The target is LolA, the outer membrane lipoprotein carrier protein, from Fusobacterium; the sequence shown may be one domain of it.

Target sequence: MKKWILTCFLLIFFTAFSSEKRISNIKNLAFSTQETLVVNSGERETGYDVKFQVPDKIRKEITFPEMNKGELYIYNGNEKTIYLPIFQQVTHEKISSDENRIIEVINYIFEKEKKDINFRKKYYNNEIKEISLEDGVTIKFNKFEKINGYLLPVSFELFDNDIKIGVINIKNYQIDPKFDGKEFVLE

Starting binder, a 67-residue minibinder: MRYRRFTKEEEEEEKRLEKELEKLIKEYKERRRRGEGGGDDEDLEALKEELRRLMEKYYKYVPYYQF

Predicted structure:
């Protein structure tokens, strides 16, 4: 009787211990993005690959349109580094506010999932449909997917005063890829 | 930076800059290829500076296209 009870206890403990995958534990992300901006004359699409070290180190490489392909935007500290392949030229600028909405959204949900128990419960119950950013931009989530057991957004829309301003689609998530420190500086 | 709607004038300017940039980028690449290893080319440097000036104007619009 005690032996059987111990065996069942170990199985329950083992399964409970192995099932938890919390997004706030992610340290590094890589993914591909397609952005669609709504403009007066229709829609404008931009694609880029991201490497992100939580919370504030970002590498973006433009994949389309062709005119901009290969441009790099590296965010580290208070500066961004821009590489323009047409000139083989590096430029340094100060980071303005409200850059990298994808990263702002990711940081928002990671922080809320970490620190707000009610948000965390809703998030893992698929009840988070919308968030509001500090500047009043509203994010409406279209789709989440599990990637290596982590629940992550893969499509969302951006609204300013109830007017749709764009769509972000994310694919090819890599969870905790190894970064060797060269990703956030220009070679 | 805040996302905002471009005025019609801003959209037209952005499109104009794209067309000019495509033309100048092609010309710059062709001149650079012909003049590679040739030393000083004042016309190439002038073209590079005009291209840089247009790129700087164009990139004022790029942050509004990237979320």
């Amino acid at each position: 009787m005690k032996k059987w009870i111990l065996t069942c206890f170990l199985l329950i403990f083992f399964t409970a211990f192995s099932s938890e995958k919390r997004i706030s534990n992610i340290k590094n992300l890589a993914f591909s993005t397609q952005e669609t901006l709504v403009v007066n004359s229709g829609e404008r699409e931009t694609g880029y690959d991201v490497k992100f070290q939580v919370p504030d180190k970002i590498r973006k490489e433009i994949t389309f349109p062709e005119m901009n392909k290969g441009e790099l935007y590296i965010y580290n500290g208070n500066e961004k580094t821009i590489y323009l392949p047409i000139f083989q030229q590096v430029t340094h600028e100060k980071i303005s506010s409200d850059e990298n909405r994808i990263i702002e959204v990711i940081n928002y949900i990671f922080e809320k999932e970490k620190k707000d128990i009610n948000f965390r419960k809703k998030y893992y119950n698929n009840e988070i449909k919308e968030i509001s950013l500090e500047d009043g931009v509203t994010i409406k989530f279209n789709k989440f997917e599990k990637i290596n057991g982590y629940l992550l957004p893969v499509s969302f829309e951006l609204f300013d005063n109830d007017i749709k301003i764009g769509v972000i689609n994310i694919k090819n998530y890599q969870i905790d890829p190894k970064f060797d420190g060269k990703e956030f500086v220009l070679e | 930076m805040r996302y905002r709607r471009f005025t019609k004038e801003e959209e037209e300017e952005e499109k104009r800059l794209e067309k000019e940039l495509e033309k100048l980028i092609k010309e710059y690449k062709e001149r650079r290829r012909r003049g590679e290893g040739g030393g000083d080319d004042e016309d190439l440097e002038a073209l590079k500076e005009e291209l840089r000036r247009l790129m700087e104007k164009y990139y004022k619009y790029v942050p509004y296209y990237q979320f």

Nothing here has been tested at the bench: the structures are computed, and so is every stated effect on binding.

### Trial 1: Tyr28Met

The first baseline is the starting design. Its Tyr28 lies on helix 1 and makes only slight contact with the target's Ile86, a helical residue. The mutation swaps an aromatic ring for a flexible, unbranched side chain.

Checked in silico, Tyr28Met looks like a wash. Met28 rests more firmly against Ile86, but the binder's Lys29 gives up its own contact there. The likely reason for the flat result is that one greasy contact replaces another. The baseline stays as it is.

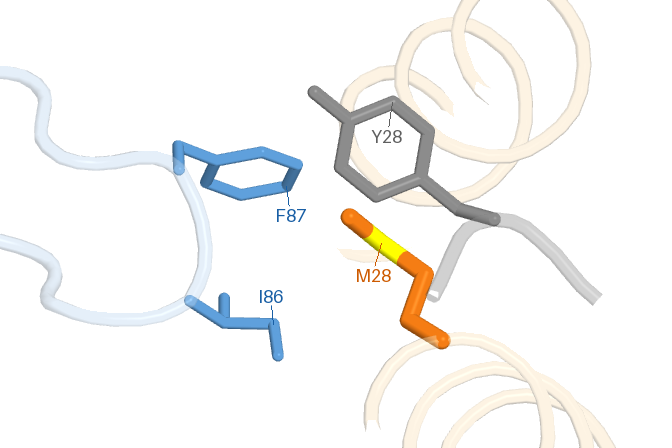
Tyr28Met in close-up, with the old side chain in gray, the new one in orange and the target's Ile86 and Phe87 in blue. Each close-up shows one of several predicted models, with close polar atoms joined by dashes; the text counts only contacts that most of the models share.

### Trial 2: Tyr28Phe and Gln66Gly

Position 28 changes again, this time losing only the tyrosine hydroxyl. Gln66, in the C-terminal loop, hydrogen-bonds to the target's Lys60; glycine has no side chain to do so.

It would seem that the pair leaves predicted affinity for the target where it was. Phe28 sits against Ile86, while Gly66 has only marginal contact with the target's Glu35 and Tyr48. The binder's Val62 also gains contact with Arg44. The hydrogen bond to Lys60 is probably worth little, since its loss goes with no clear penalty. The baseline is unchanged.

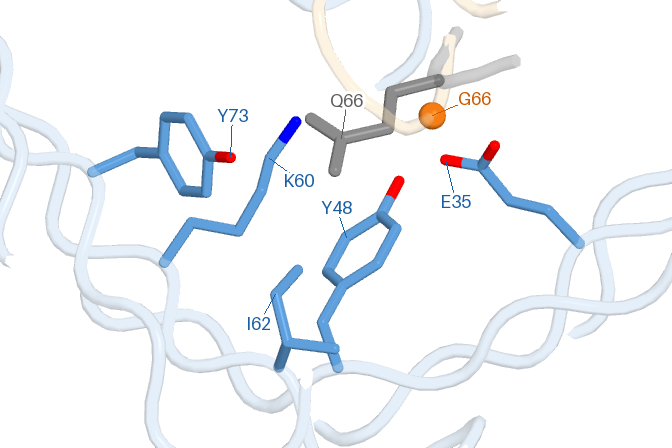
Gln66Gly in close-up, with the target's Glu35, Tyr48, Lys60, Ile62 and Tyr73.

### Trial 3: Phe6Leu

Phe6 belongs to the N-terminal loop. Its backbone hydrogen-bonds to the target's Asn40, but its side chain has no listed target contact. Leucine is smaller and not aromatic.

Against the target, Phe6Leu makes for a better binder, by prediction. The backbone hydrogen bond to Asn40 remains, joined by one from the backbone of Thr7 and one from the side chain of Glu11. As the new side chain does not reach the target either, the gain is probably indirect, through how the loop settles beside Asn40. Leu6 is carried forward into the new baseline.

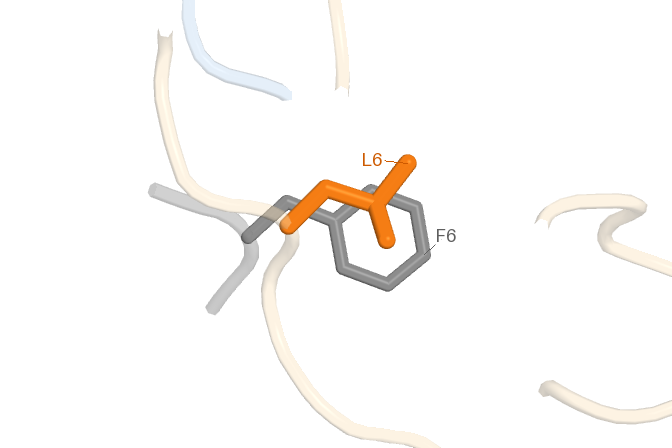
Phe6Leu in close-up; no target residue is close enough to be drawn.

### Trial 4: Leu6Ser and Met55Asn

Leu6 still offers its backbone to Asn40. Met55, on helix 2, lies against the target's Phe87. Both mutations replace a hydrophobic side chain with a small polar one.

A look at this pair gives a predicted call of reduced binding, by a large margin. The variant has no dependable modelled placement, so its new contacts cannot be read. Polar asparagine is probably a poor partner for aromatic Phe87, though the shares of the two mutations cannot be separated. The baseline keeps Leu6 and Met55.

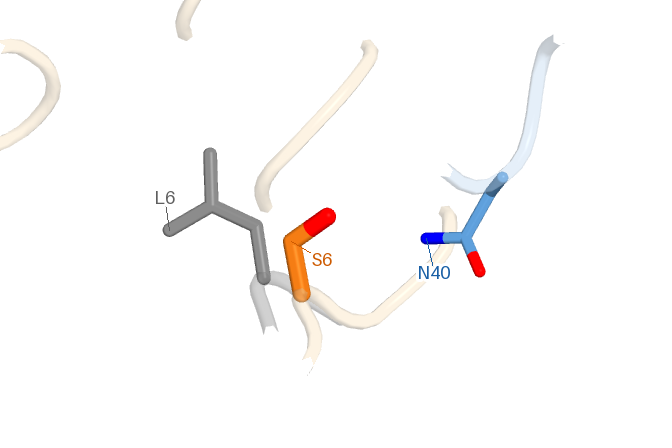
Leu6Ser in close-up, laid onto the earlier design's pose, with the target's Asn40.

### Trial 5: Leu6Ala, Lys15Gly and Tyr59Phe

Leu6 is cut back to alanine. On helix 1, Lys15 hydrogen-bonds to the target's Ser41, and glycine removes that side chain. On helix 2, Tyr59 hydrogen-bonds to Glu71 and touches Leu84; phenylalanine keeps the ring without the hydroxyl.

The triple variant has been scored against the baseline, and its predicted binding is judged far worse. Again the model settles on no trustworthy placement. Glycine tends to loosen helices, which may contribute, but three changes made together leave the cause open. None is kept.

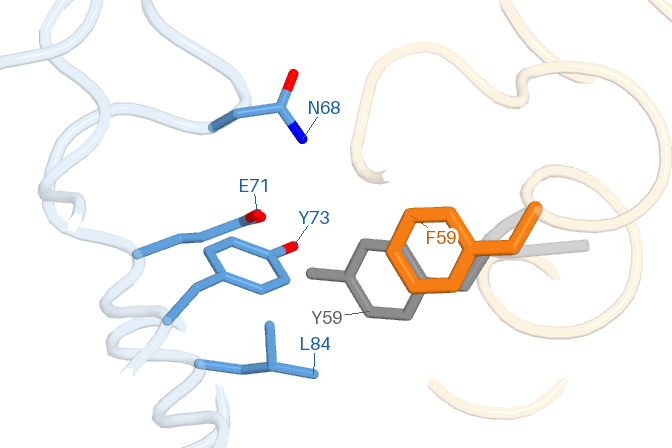
Tyr59Phe in close-up, with the target's Asn68, Glu71, Tyr73 and Leu84.

### Trial 6: Lys48Arg, Met55Phe and Phe67Leu

Lys48 and Met55, both on helix 2, touch the target's Phe87. Phe67, the last residue, lies across a largely hydrophobic patch that includes Leu37, Leu158, Ile165 and Ile168, with Glu35 and Arg101 at hand.

Checked in silico, the combination looks like a binder upgrade. Arg48 keeps its contact with Phe87 and adds a hydrogen bond to that residue's backbone. Phe55 reaches Ile86 as well as Phe87. Leu67 loses Leu158 but holds most of the patch, and its backbone hydrogen-bonds to Glu35 and Arg101. A broader hydrophobic surface at position 55 may help, although no single mutation can be credited. All three join the baseline.

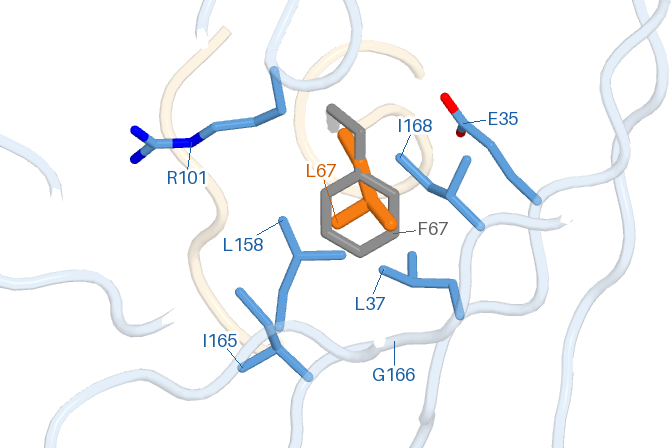
Phe67Leu in close-up, with the target's Glu35, Leu37, Arg101, Leu158, Ile165, Gly166 and Ile168.

### Trial 7: Arg2Gly, Glu18Ala and Leu67Ala

Arg2, in the N-terminal loop, has no lasting target contact in this baseline. Glu18, on helix 1, forms a salt bridge with the target's Arg44 and touches Met67. Leu67 fills the patch just described.

It would seem that this trio leaves predicted affinity for the target lower. Ala18 cannot pair with Arg44 and hardly meets Met67. Ala67 keeps its backbone hydrogen bond to Glu35 but loses the one to Arg101 and the side-chain contacts around it. Alanine is probably too small to cover that patch, though the loss at Glu18 may matter too. The baseline stands.

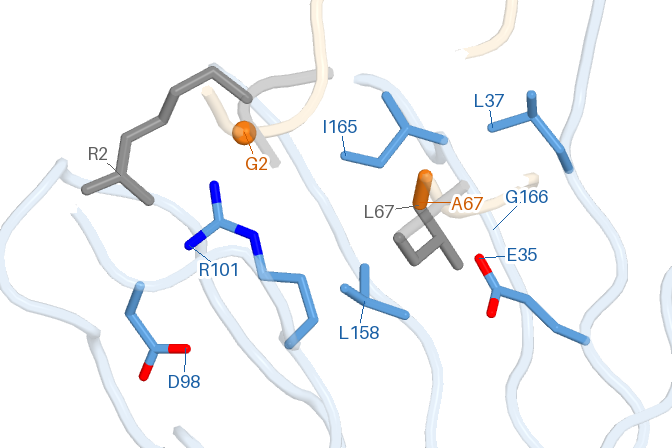
Leu67Ala and Arg2Gly in close-up, with the target's Glu35, Leu37, Asp98, Arg101, Leu158, Ile165 and Gly166.

### Trial 8: Leu6Met, Glu18Gln and Tyr28Phe

Leu6 contributes its backbone to Asn40, Glu18 pairs with Arg44, and Tyr28 now rests on Ile86. Methionine and phenylalanine keep their positions hydrophobic; glutamine keeps Glu18's approximate size but not its charge.

Against the target, the three together make for a worse binder, by prediction. Met6 retains the backbone hydrogen bond and Phe28 still covers Ile86. Gln18 touches Met67 but has no salt bridge, as expected of a neutral side chain. Arg48 also loses its hydrogen bond to the backbone of Phe87. The missing charge is a plausible cause, not an isolated one. Nothing is carried forward.

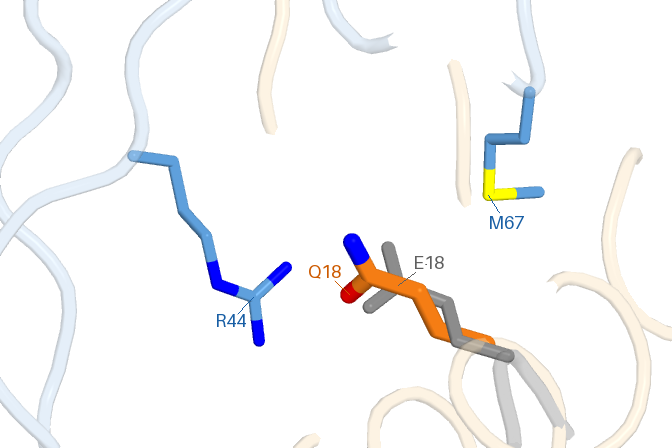
Glu18Gln in close-up, with the target's Arg44 and Met67.

### Trial 9: Glu11Leu and Glu22Asn

Glu11, on helix 1, is richly bonded: it hydrogen-bonds to the target's Asn40 and Ser41 and lies against Val39. Glu22, further along the same helix, touches Met67. Both mutations remove a negative charge.

The predicted call on this pair is enhanced binding. The whole binder shifts on the target. Leu11 keeps only a contact with Ser41, Asn22 stays on Met67, and the Glu14 salt bridge with Arg44 disappears. In return, Arg2 hydrogen-bonds to the backbone of Asp98, and Tyr3 engages Arg101. With so many bonds lost, the contacts do not clearly explain the improvement. Leu11 and Asn22 enter the baseline.

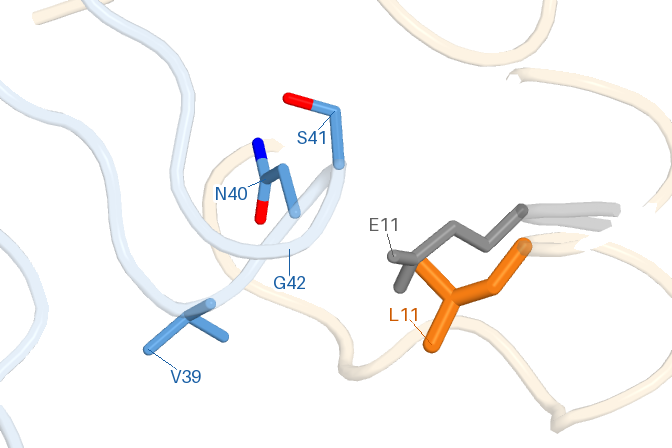
Glu11Leu in close-up, with the target's Val39, Asn40, Ser41 and Gly42.

### Trial 10: Arg2Gln, Leu21Asn and Phe55Ile

Arg2 hydrogen-bonds to the backbone of Asp98 but sits near the like-charged Arg101. Leu21, on helix 1, covers Met67, and Phe55 touches both Met67 and Phe87.

The triple variant has been scored against the baseline, and its predicted binding is judged far worse. No placement can be relied on. Polar Asn21 probably suits the Met67 surface poorly, and Ile55 gives up an aromatic ring, but the damage cannot be apportioned. The baseline keeps all three original residues.

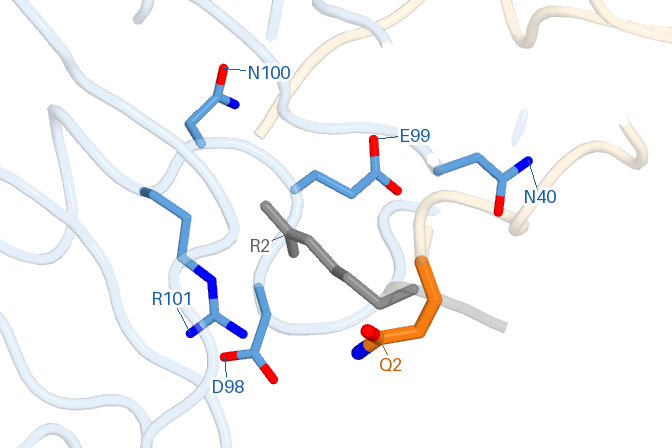
Arg2Gln in close-up, with the target's Asn40, Asp98, Glu99, Asn100 and Arg101.

### Trial 11: Ile25Ala, Tyr28Phe and Lys29Arg

These three positions lie close together on helix 1. Ile25 touches Met67 and Ile86, Tyr28 rests on Ile86, and Lys29 forms a salt bridge with the target's Glu66.

Checked in silico, the set looks like a binder upgrade. Ala25 keeps Met67 but drops Ile86, and Phe28 stays on Ile86. Arg29 holds the salt bridge, adds a hydrogen bond to the backbone of Glu66 and reaches Lys69. Nearby, Asn22 now hydrogen-bonds to the backbones of Glu66 and Met67. Arginine's greater capacity for hydrogen bonding may be part of the gain, which belongs to the set as a whole. All three are carried forward.

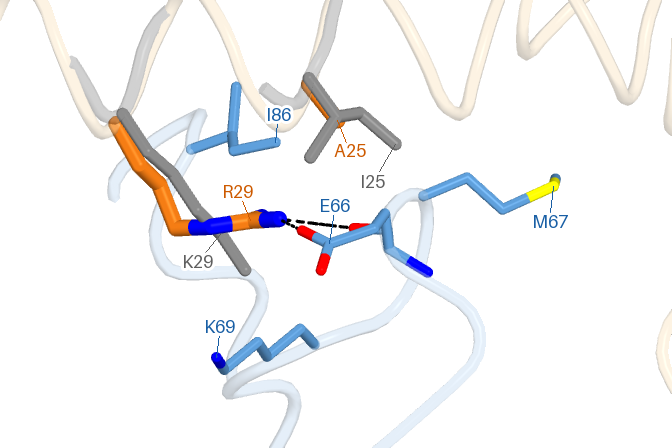
Lys29Arg and Ile25Ala in close-up, the old binder laid onto the new pose, with the target's Glu66, Met67, Lys69 and Ile86.

### Trial 12: Arg29Lys, Arg48Ala and Leu51Tyr

Arg29 has the Glu66 contacts just described. On helix 2, Arg48 hydrogen-bonds to the backbone of Ile86 and lies along Phe87, while Leu51 touches both residues.

It would seem that this combination leaves predicted affinity for the target much lower. The model offers no firm placement. Ala48 is too short to replace arginine's contacts, which is a likely contributor, but the effect of bulkier Tyr51 is not isolated. The baseline is unchanged.

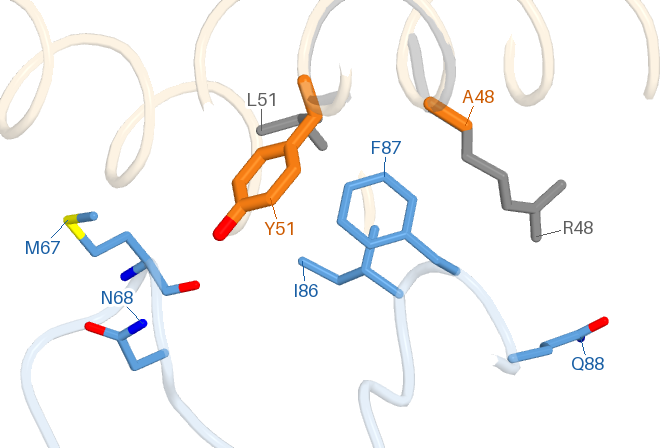
Leu51Tyr and Arg48Ala in close-up, laid onto the earlier design's pose, with the target's Met67, Asn68, Ile86, Phe87 and Gln88.

### Trial 13: Arg33Ala

Arg33 is on helix 1 and has no lasting contact with the target. Alanine removes its charge and most of its length.

Against the target, Arg33Ala makes for an unchanged binder, by prediction. Ala33 makes no steady contact either, so this side chain probably plays no direct part in the interface. The baseline retains Arg33.

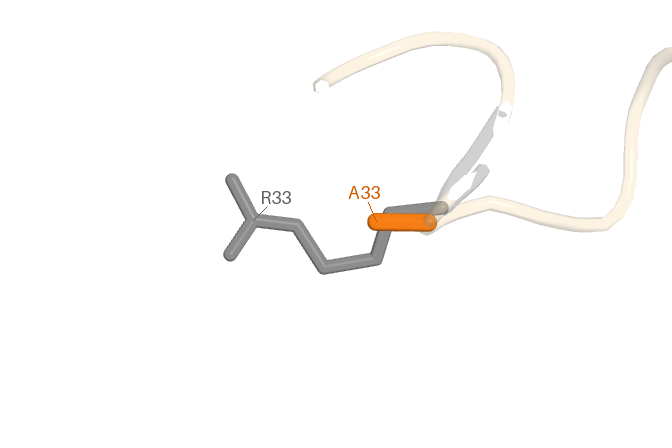
Arg33Ala in close-up; no target residue is close enough to be drawn.

### Trial 14: Thr7Ser and Gln66His

Thr7, in the N-terminal loop, has no steady target contact here. Gln66 hydrogen-bonds to Lys60.

The predicted call on this pair is no change in binding. Ser7 remains uninvolved. His66 loses the hydrogen bond and only grazes Glu35, Lys60 and Tyr73. As with glycine earlier, the bond to Lys60 seems dispensable. Neither mutation is carried forward.

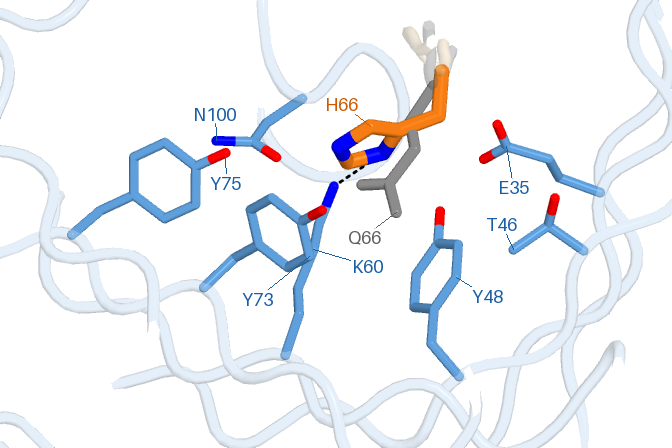
Gln66His in close-up, with the target's Glu35, Thr46, Tyr48, Lys60, Tyr73, Tyr75 and Asn100.

### Trial 15: Thr7Ser, Val62Ile and Gln66His

The previous pair returns with a third mutation. Val62, in the loop after helix 2, touches the side chain of Arg44; isoleucine is slightly larger and equally hydrophobic.

The variant has been scored against the baseline, and its predicted binding is judged equivalent. Ile62 keeps the Arg44 contact, and His66 now lies against Tyr73. So conservative a change at position 62 probably alters little. The baseline stays.

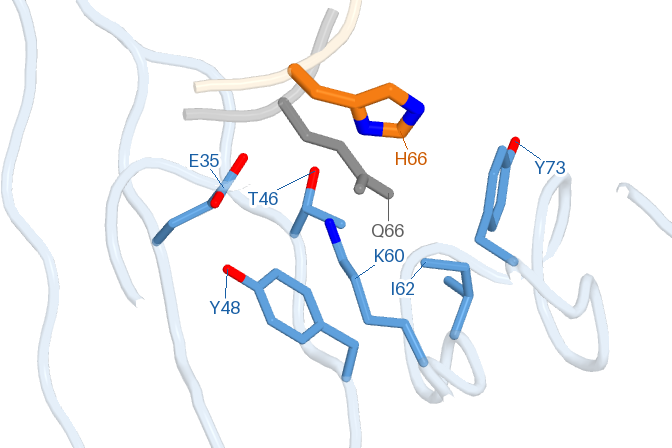
Gln66His in close-up, with the target's Glu35, Thr46, Tyr48, Lys60, Ile62 and Tyr73.

### Trial 16: Phe28Arg and Gln66Asp

Phe28 covers Ile86, and Gln66 bonds to Lys60. The mutations place a positive charge at the first position and a negative one at the second.

Checked in silico, the pair looks like a severe binder downgrade. No reliable placement emerges. A charged arginine facing hydrophobic Ile86 is the likelier problem, since an acid near Lys60 is not an obvious mismatch, but the two are not tested apart. The baseline keeps Phe28 and Gln66.

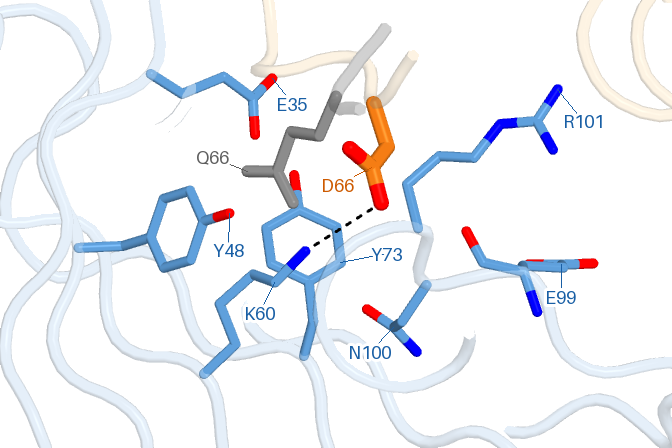
Gln66Asp in close-up, with the target's Glu35, Tyr48, Lys60, Tyr73, Glu99, Asn100 and Arg101.

### Trial 17: Leu21Phe, Arg48Gln and Tyr59Glu

Leu21 covers Met67, Arg48 bonds to the backbone of Ile86 and lies on Phe87, and Tyr59 hydrogen-bonds to the target's Asn68.

It would seem that the trio leaves predicted affinity for the target lower. The binder shifts. Phe21 reaches Ile86 as well as Met67, but Gln48 has little hold on Phe87 and Glu59 has no steady contact. Ala25 loses Met67, and Lys26 loses Glu66. The weaker grip of shorter, neutral Gln48 may contribute, within a result that belongs to all three. The baseline stands.

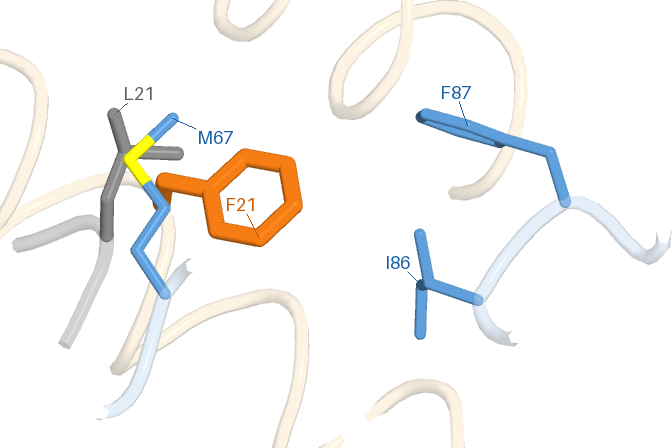
Leu21Phe in close-up, with the target's Met67, Ile86 and Phe87.

### Trial 18: Ala25Val and Tyr59Phe

Ala25 touches Met67, and Tyr59 hydrogen-bonds to Asn68. One mutation adds bulk; the other removes a hydroxyl.

Against the target, the pair makes for a far worse binder, by prediction. Val25 touches Glu66, Met67 and Ile86, more than alanine does, yet Phe59 has no steady contact. Arg32 loses its hydrogen bond to the backbone of Pro85, and Leu51 loses Ile86. Without its hydroxyl, residue 59 cannot bond to Asn68, a plausible but unisolated cause. Neither mutation is kept.

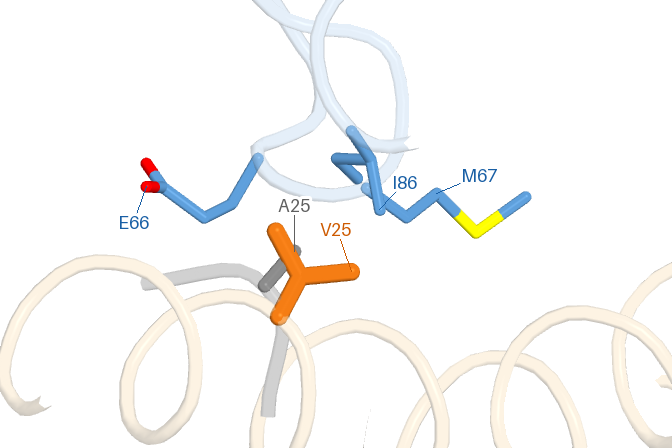
Ala25Val in close-up, with the target's Glu66, Met67 and Ile86.

### The best design

The best design overall is the one from trial 11, predicted to bind far better than the starting binder.

Final binder: MRYRRLTKEELEEEKRLEKELNKLAKEFRERRRRGEGGGDDEDLEALREELRRLFEKYYKYVPYYQL

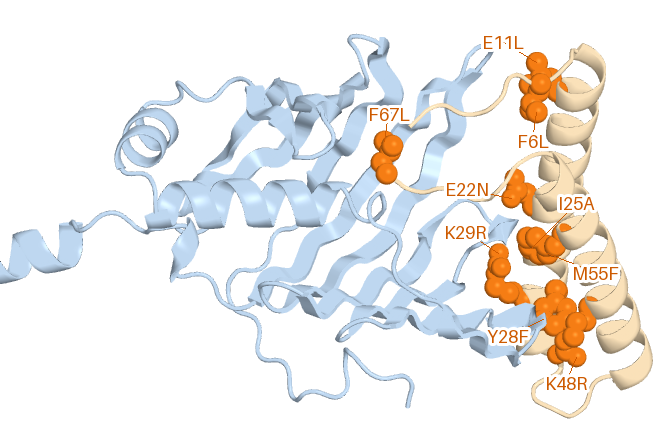
The whole final complex, with the target in pale blue, the binder in pale orange and the side chains that differ from the start as orange spheres.

### What this target wants from a binder

The predictions favor two helices gripping the target's Met67, Ile86 and Phe87, with the C-terminal residue covering a second patch around Leu37 and Arg101.

On helix 1, they favor leucine at 21, a small residue at 25 and a hydrophobic one at 28, where methionine and phenylalanine are both tolerated. Arginine at 29 suits Glu66, and asparagine at 22 can bond to the backbone beside it. An acid at 18 appears useful near Arg44, as both neutral replacements accompany losses.

On helix 2, arginine at 48, leucine at 51, phenylalanine at 55 and tyrosine at 59 form the favored set. Every departure from it is predicted to be worse, though always in company with other mutations. At position 67, leucine is favored over alanine, again without isolation.

Leucine at position 6 has the clearest support, having been tried alone, even though its side chain does not touch the target. Positions 7, 33, 62 and 66 tolerate the mild changes tried, so they offer little to gain.

What to avoid, on these predictions, is polar or charged side chains facing Met67, Ile86 and Phe87, and shortened side chains at 48 and 67. More contacts alone are no guarantee: valine at 25 gains them in a variant that fares far worse.